Mutating a minibinder against 3-dehydroquinate dehydratase

The binder covers a surface of 3-dehydroquinate dehydratase, from Actinomycetes, made up of the edge of a β-sheet, a neighbouring helix and several loops. All structures and binding changes described here come from a computational model, and none is measured.

Target sequence: MSTDAAGSEPAPILLLNGPNLNTLGIRQPEVYGSATLADVVELAERTAGELGYGLRAAQTNHEGQMIDWLHEARGNISGIVINPAAWTHTSVALADALVIPEVPIIEVHISNVHQREAFRHHSYVSPLASGIVVGCGIRGYEFAIRRLVEVLG

Starting binder, 66 residues: GELVIRAKKIGGRLVVIIYDADFDEDILDDFLEDDDDDDPIRFPPDEDLDLFEKLLKKLLKKAEKQ

Co-folded model of the target and the binder:
Amino acid sequence: MSTDAAGSEPAPILLLNGPNLNTLGIRQPEVYGSATLADVVELAERTAGELGYGLRAAQTNHEGQMIDWLHEARGNISGIVINPAAWTHTSVALADALVIPEVPIIEVHISNVHQREAFRHHSYVSPLASGIVVGCGIRGYEFAIRRLVEVLG
Amino acid sequence: GELVIRAKKIGGRLVVIIYDADFDEDILDDFLEDDDDDDPIRFPPDEDLDLFEKLLKKLLKKAEKQ
Repeated sequence: MSTDAAGSEPAPILLLNGPNLNTLGIRQPEVYGSATLADVVELAERTAGELGYGLRAAQTNHEGQMIDWLHEARGNISGIVINPAAWTHTSVALADALVIPEVPIIEVHISNVHQREAFRHHSYVSPLASGIVVGCGIRGYEFAIRRLVEVLG
Repeated sequence: GELVIRAKKIGGRLVVIIYDADFDEDILDDFLEDDDDDDPIRFPPDEDLDLFEKLLKKLLKKAEKQ
């Protein structure tokens, strides 16, 4: 009897958070809320778990590290939920790396009243995504995971 | 504010877009063109996820038939 778990243990969802999101809940809680990155990861793990998926979560302030993680993720994950933070608007390199795992991608932004600069109006990630969640607070991660699992069928 | 859910086919891919109705839509301008076959849904931001999922499934079923 084969114990190949492809149908009974799906590969985990990869949750990626880009630069400065490690400070969520620490700076300007009146703007970004009191929830921390740890709270986001806990929420995402719970949401994914209720839907039958494990979660691998990682955050970095180093663009090359996120790219390397995406290379390593190929063949090992079911889908990507990513808040690319500032790299949303600047990184063709990240956008190119996001398609390498060949899994669905959902883009998330927590959003706040201070994101009004003109350079923040374009996303290199959105053309790759099957879901885009903006301005929903940390609940946006729940919506993103539910959309991702719906895509995965 | 209320949240908005849209579903659109972009390049053959079904894309779900969720945002706050009061939010400046400039980041989404490339994807929120004036499109009559888009039928968005609005719901309260603190609404139950069970309702969210039901509305999402209904929206996706309609969008796939277009």

At the outset, the binder's second strand pairs with target S130 to V134. Its first helix lies near target H121, S126 and P127, while its second faces the target helix carrying F143, R146, R147 and E150. Every mutation is in the binder, and each mutant is compared with the reference, the best design so far.

1. Predicted binding by the F31W, D46L mutant resembles that of the reference. In the first helix, F31 rests against target S126, P127 and I132. The larger tryptophan keeps I132, reaches H109, H121 to S123 and V134, and hydrogen-bonds to the R120 backbone. Loop residue 46 gains a backbone hydrogen bond to target R139, and binder L32 meets target I132. However, binder P45 and E47 lose their bonds to R139, and binder F43 leaves target F143. Gains and losses appear to cancel, and the starting design remains the reference.

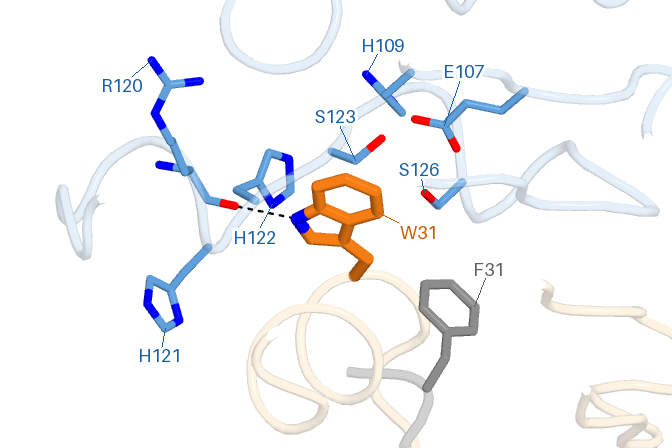
F31W near target H109 and R120 to S123, with the old binder laid onto the new pose, the old side chain gray, the new one orange and target residues blue. The close-ups each come from a single predicted structure, whose polar contacts are dashed; the text follows the consensus of the predictions, so the two can differ.

2. With I18V, F43Y and L49K, predicted affinity falls far below the reference, and the model cannot place the binder reliably. Strand residue I18 normally touches target V133 and F143, and binder F43 and L49 also lean on F143. The mutant trims the first side chain, adds a hydroxyl to the second and puts a charge on the third. Polar groups may suit this hydrophobic cluster poorly, especially a lysine close to target R146, but the three effects cannot be separated.

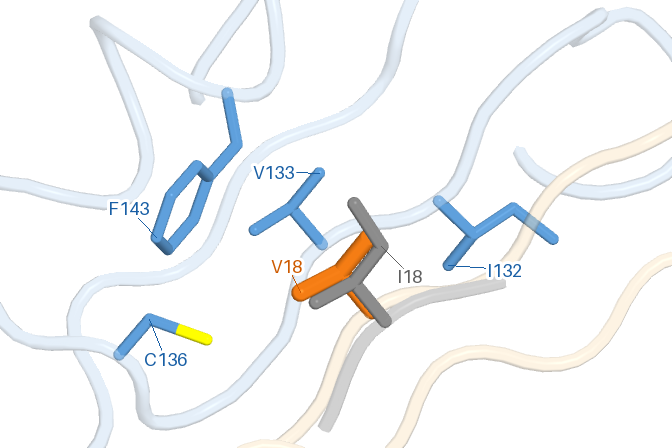
I18V beside target I132, V133, C136 and F143, with the mutant laid onto the earlier pose.

3. Together, F23I, I27D and P45E are expected to reduce binding sharply. No dependable complex emerges. In the reference, loop residue F23 covers target S111 and V134, I27 grazes the hollow around target H109 and H121, and the P45 backbone bonds to target R139. Losing an aromatic ring, adding two acids and freeing a proline-constrained loop are all plausible costs.

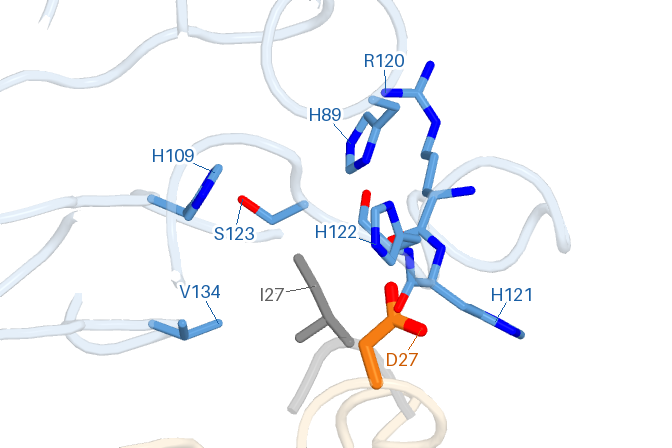
I27D among target H89, H109, R120 to S123 and V134, with the mutant laid onto the earlier pose.

4. According to the prediction, the R13L, D46Q mutant binds far worse than the reference. Its position on the target is unresolved. R13, on the pairing strand, hydrogen-bonds to the backbone of target P127 and A129, which a leucine side chain cannot do. Since D46 only brushes target R139, the arginine is the likelier loss, though it is not changed alone.

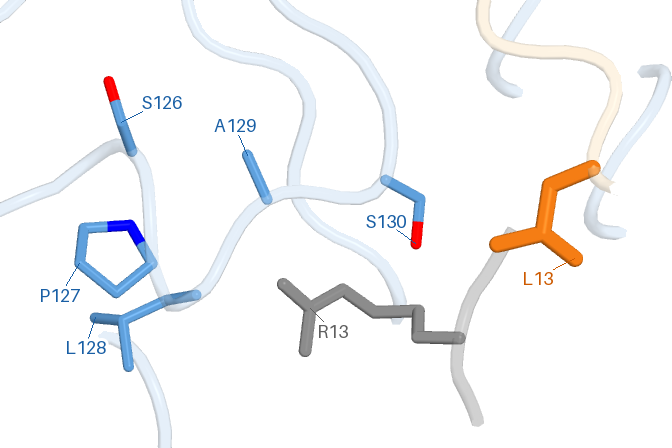
R13L beside target S126 to S130, with the mutant laid onto the earlier pose.

5. Against the target, the I17V, I27E form is predicted to perform worse than the reference. Shortening strand residue 17 leaves it only just in reach of target I132. The glutamate at 27 sits away from the hollow that isoleucine skims, lightly touching target H114 and Q115 instead. Both mutations remove hydrophobic surface, which may explain the decline.

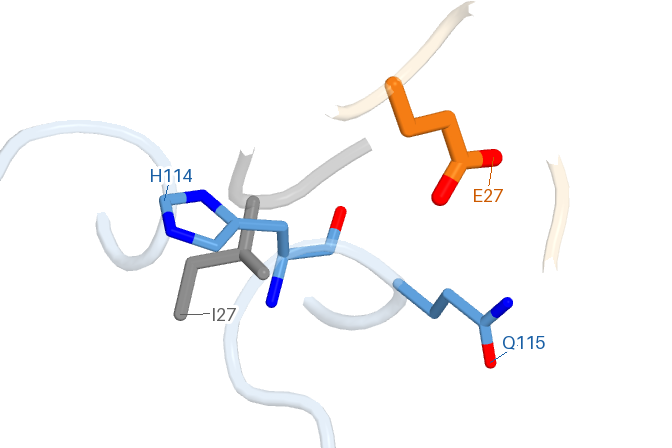
I27E near target H114 and Q115, with the old binder laid onto the new pose.

6. Modelled binding by the R13I, I18Y mutant trails the reference by a wide margin, with no trustworthy placement. Isoleucine at 13 again removes the side-chain hydrogen bonds to the target loop. Tyrosine at 18 may be too bulky for the space beside target V133 and F143, where crowding could disturb the backbone pairing with I132 and V134.

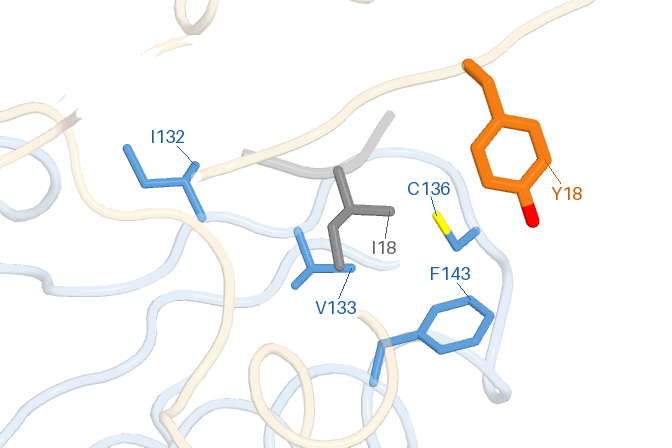
I18Y beside target I132, V133, C136 and F143, with the mutant laid onto the earlier pose.

7. For R13M with F31Q, computed affinity is greatly diminished, and the binding arrangement becomes uncertain. Methionine has much of arginine's length but lacks its hydrogen-bond donors for target P127 and A129. Glutamine replaces the ring covering target P127 and I132 with a polar amide. Either could weaken the hold on this corner of the site.

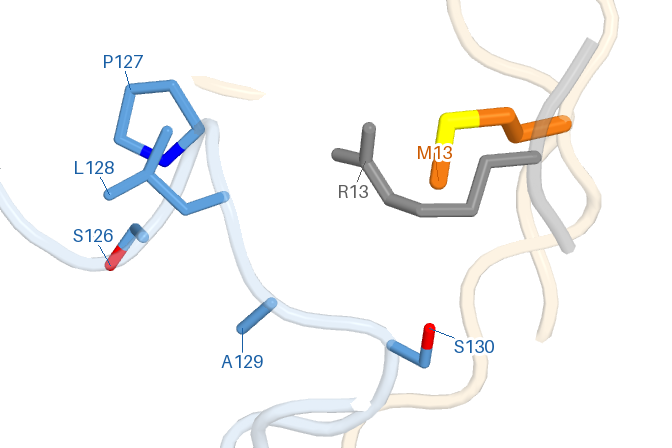
R13M beside target S126 to S130, with the mutant laid onto the earlier pose.

8. The predicted effect of I27L, P45W and D46Q is a large drop in binding. W45 keeps the backbone bond to target R139 and adds contact with C136 and R139, while Q46 remains as peripheral as the aspartate. L27 has no lasting contact with the target. These modest changes do not account for so large a drop, and they show that added contacts need not mean a better design.

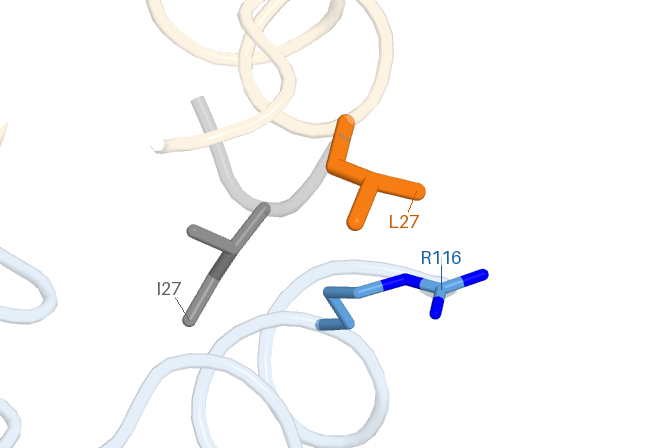
I27L and target R116, with the old binder laid onto the new pose.

9. The model expects the V16L, F43L, E47W mutant to bind worse than the reference. L16 preserves the pairing with target S130 and I132, and binder R13 gains contact with S130. W47 lies against target R139 and F143, but the loop's backbone bonds to R139 from positions 45 and 47 disappear. L43 no longer reaches target F143, and binder L3 loses target C136. The new ring seemingly fails to repay these losses.

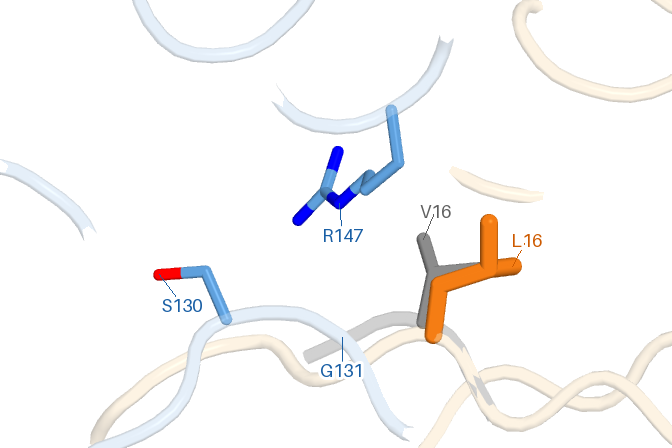
V16L beside target S130, G131 and R147.

10. The L14F, D26S, L60I form also performs worse than the reference in the prediction. Position 14 bonds to target R147 through its backbone, so phenylalanine keeps that link. I60 still meets target E150, and binder L56 gains contact with R147. The visible loss is in the first helix, where serine gives up the contact D26 makes with target H121. That is a possible cause, though not an isolated one.

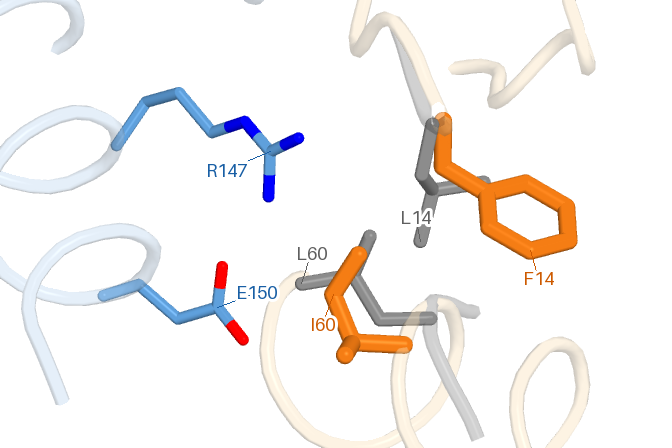
L14F and L60I beside target R147 and E150.

11. Predicted binding by the I18V, E53D mutant surpasses that of the reference. V18 retains the backbone pairing and still touches target V133 and F143. In the second helix, D53 keeps the salt bridge to target R146 and now also nestles against it, while binder L56 meets target R147. The shorter side chains may let the helices settle closer, although neither mutation can claim the gain alone. Valine is evidently acceptable at 18, which shifts suspicion in mutant 2 toward F43Y and L49K. This design becomes the reference.

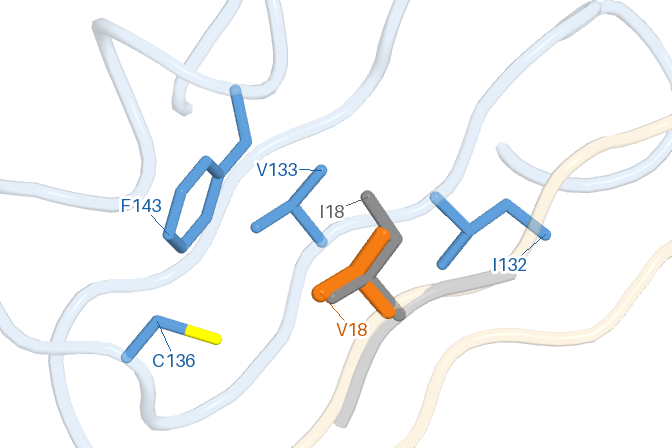
I18V beside target I132, V133, C136 and F143.

12. With I27E and P45E, predicted affinity is far lower than the new reference, and no reliable complex forms in the model. I27 now lies against target H121, and P45 still bonds to target R139. Mutant 5 keeps a defined position despite I27E, whereas both mutants containing P45E lose theirs. This hints that glutamate suits the loop poorly, even with an arginine nearby.

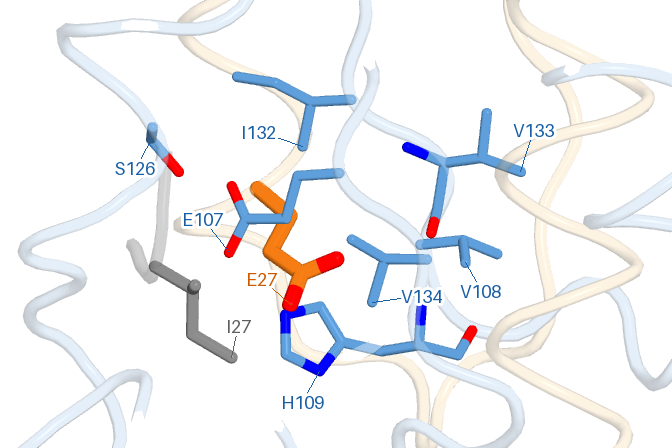
I27E near target H109, S126, I132 and V134, with the mutant laid onto the earlier pose.

13. V16W, D22N and L60Y are together expected to cut binding severely, leaving the binder without a clear placement. Loop residue D22 has no consistent target contact to lose. V16 sits within the strand pairing, against target R147, and L60 touches target E150. Large rings at these positions could push the partners apart.

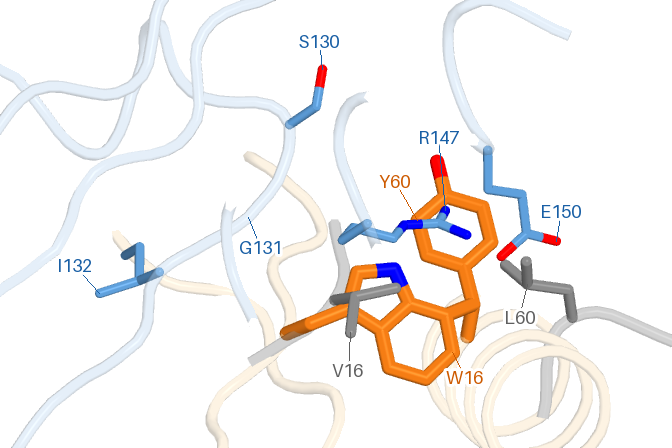
V16W and L60Y near target S130 to I132, R147 and E150.

14. According to the prediction, the L3Y, E47A, L59V mutant binds better than the reference. On the first strand, Y3 keeps leucine's contacts with target C136 and F143 and adds a hydrogen bond to the C136 backbone. Tyrosine suits a spot where a hydrophobic patch borders exposed backbone. A47 preserves the bond to target R139, which needs only the binder's main chain, and position 59 stays off the interface. The tyrosine is the most visible explanation, but it is not tested alone. All three mutations join the reference.

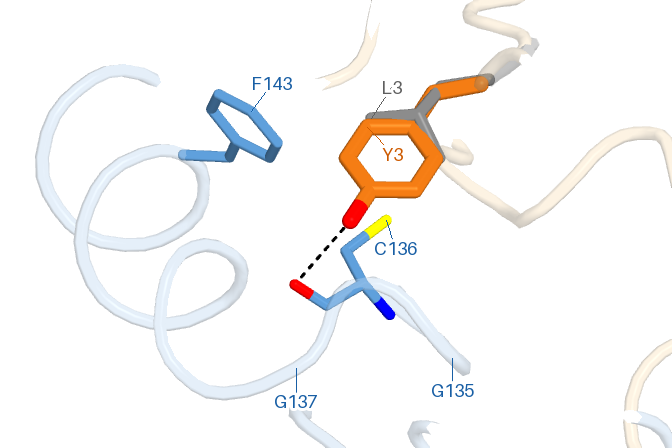
L3Y beside target G135, C136, G137 and F143.

15. The V16I, I27L, L56F form is predicted to perform far worse than the reference. By now I27 is seated among target H89, H109, S123 and V134, with a backbone bond to R120. Leucine abandons that hollow for target Q115, and binder F31 loses target I132. F56 keeps target R147 but loses E150, while I16 behaves like valine. Position 27 may depend on isoleucine's shape as well as its hydrophobicity.

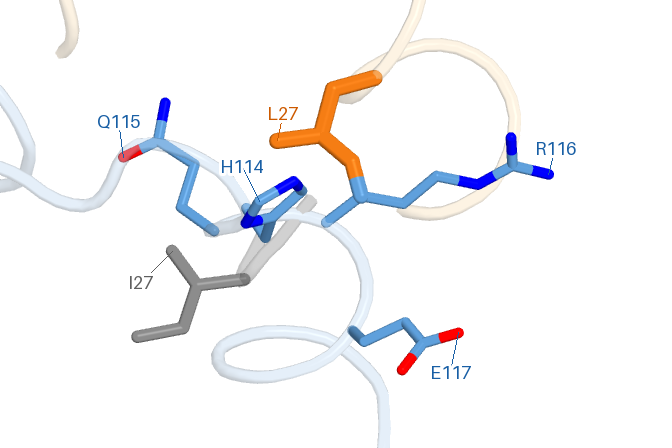
I27L near target H114 to E117, with the old binder laid onto the new pose.

16. Computed binding by the R13Y, F43M, F52W mutant falls far short of the reference, and its placement is unreliable. Tyrosine replaces the arginine that bonds to the target P127 backbone. F43 and F52 both touch target F143, so removing one ring and enlarging the other could spoil their fit.

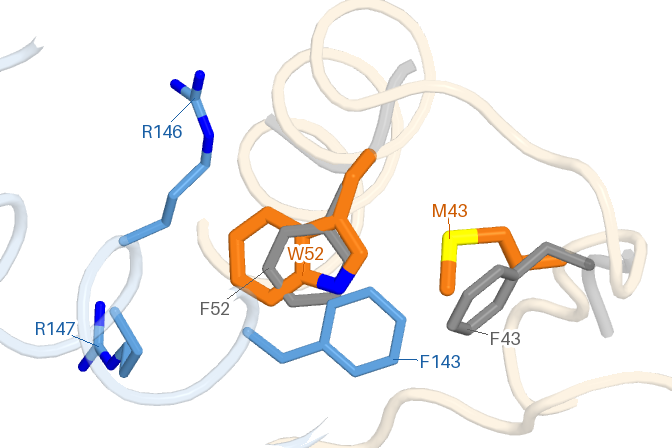
F52W and F43M near target F143, R146 and R147.

17. For V15N with A47D, predicted affinity is diminished. Strand residue N15 keeps target I132, touches S130 and hydrogen-bonds to the A129 and G131 backbone, and binder I17 also meets I132. However, D47 loses the backbone bond to target R139, despite its complementary charge. Binder Y3 loses its hydrogen bond to target C136, and binder I27 slips from target H109 and S123. The new bonds apparently do not offset these losses, so the reference stands.

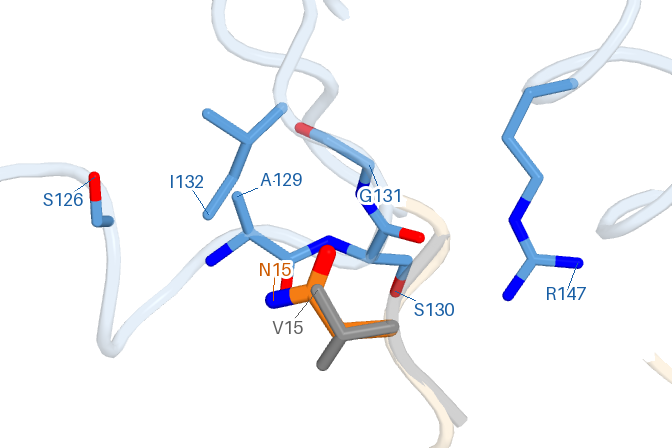
V15N near target A129 to I132 and R147.

The best design is mutant 14, which carries L3Y, I18V, E47A, E53D and L59V. It is predicted to bind far better than the starting design, through a confidently modelled interface.

Final binder: GEYVIRAKKIGGRLVVIVYDADFDEDILDDFLEDDDDDDPIRFPPDADLDLFDKLLKKVLKKAEKQ

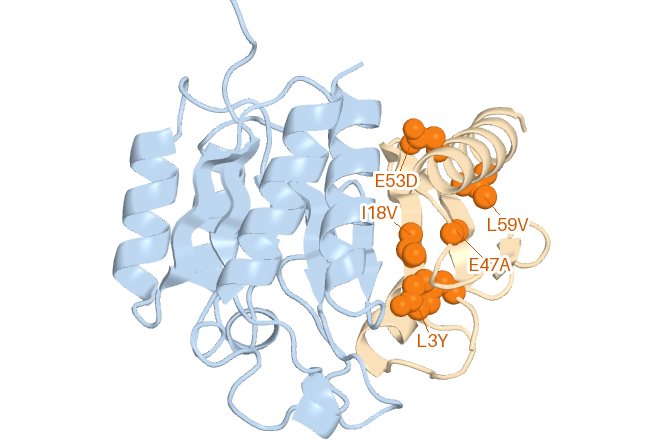
The final complex, with the target pale blue, the binder pale orange and side chains that differ from the start as orange spheres.

The predictions favor a binder whose strand pairs with target S130 to V134, with compact hydrophobic residues at 15 to 18 and valine at 16 and 18. Around target F143 they favor tyrosine at binder position 3, phenylalanines at 43 and 52, and leucine at 49. Aspartate at 53 suits target R146, and the binder loop at 45 to 47 holds target R139 through its backbone, with proline and alanine serving well. On the other flank, they favor keeping binder R13 for the target P127 backbone, I27 for the hollow by target H109, and an aromatic ring at 31.

Designs fare poorly in the model when they replace R13 or I27, put large rings at 16 or 18, bring polar groups into the cluster around target F143, or add acids at 45 or 47. Because every mutant combines mutations, these preferences are inferences about individual positions.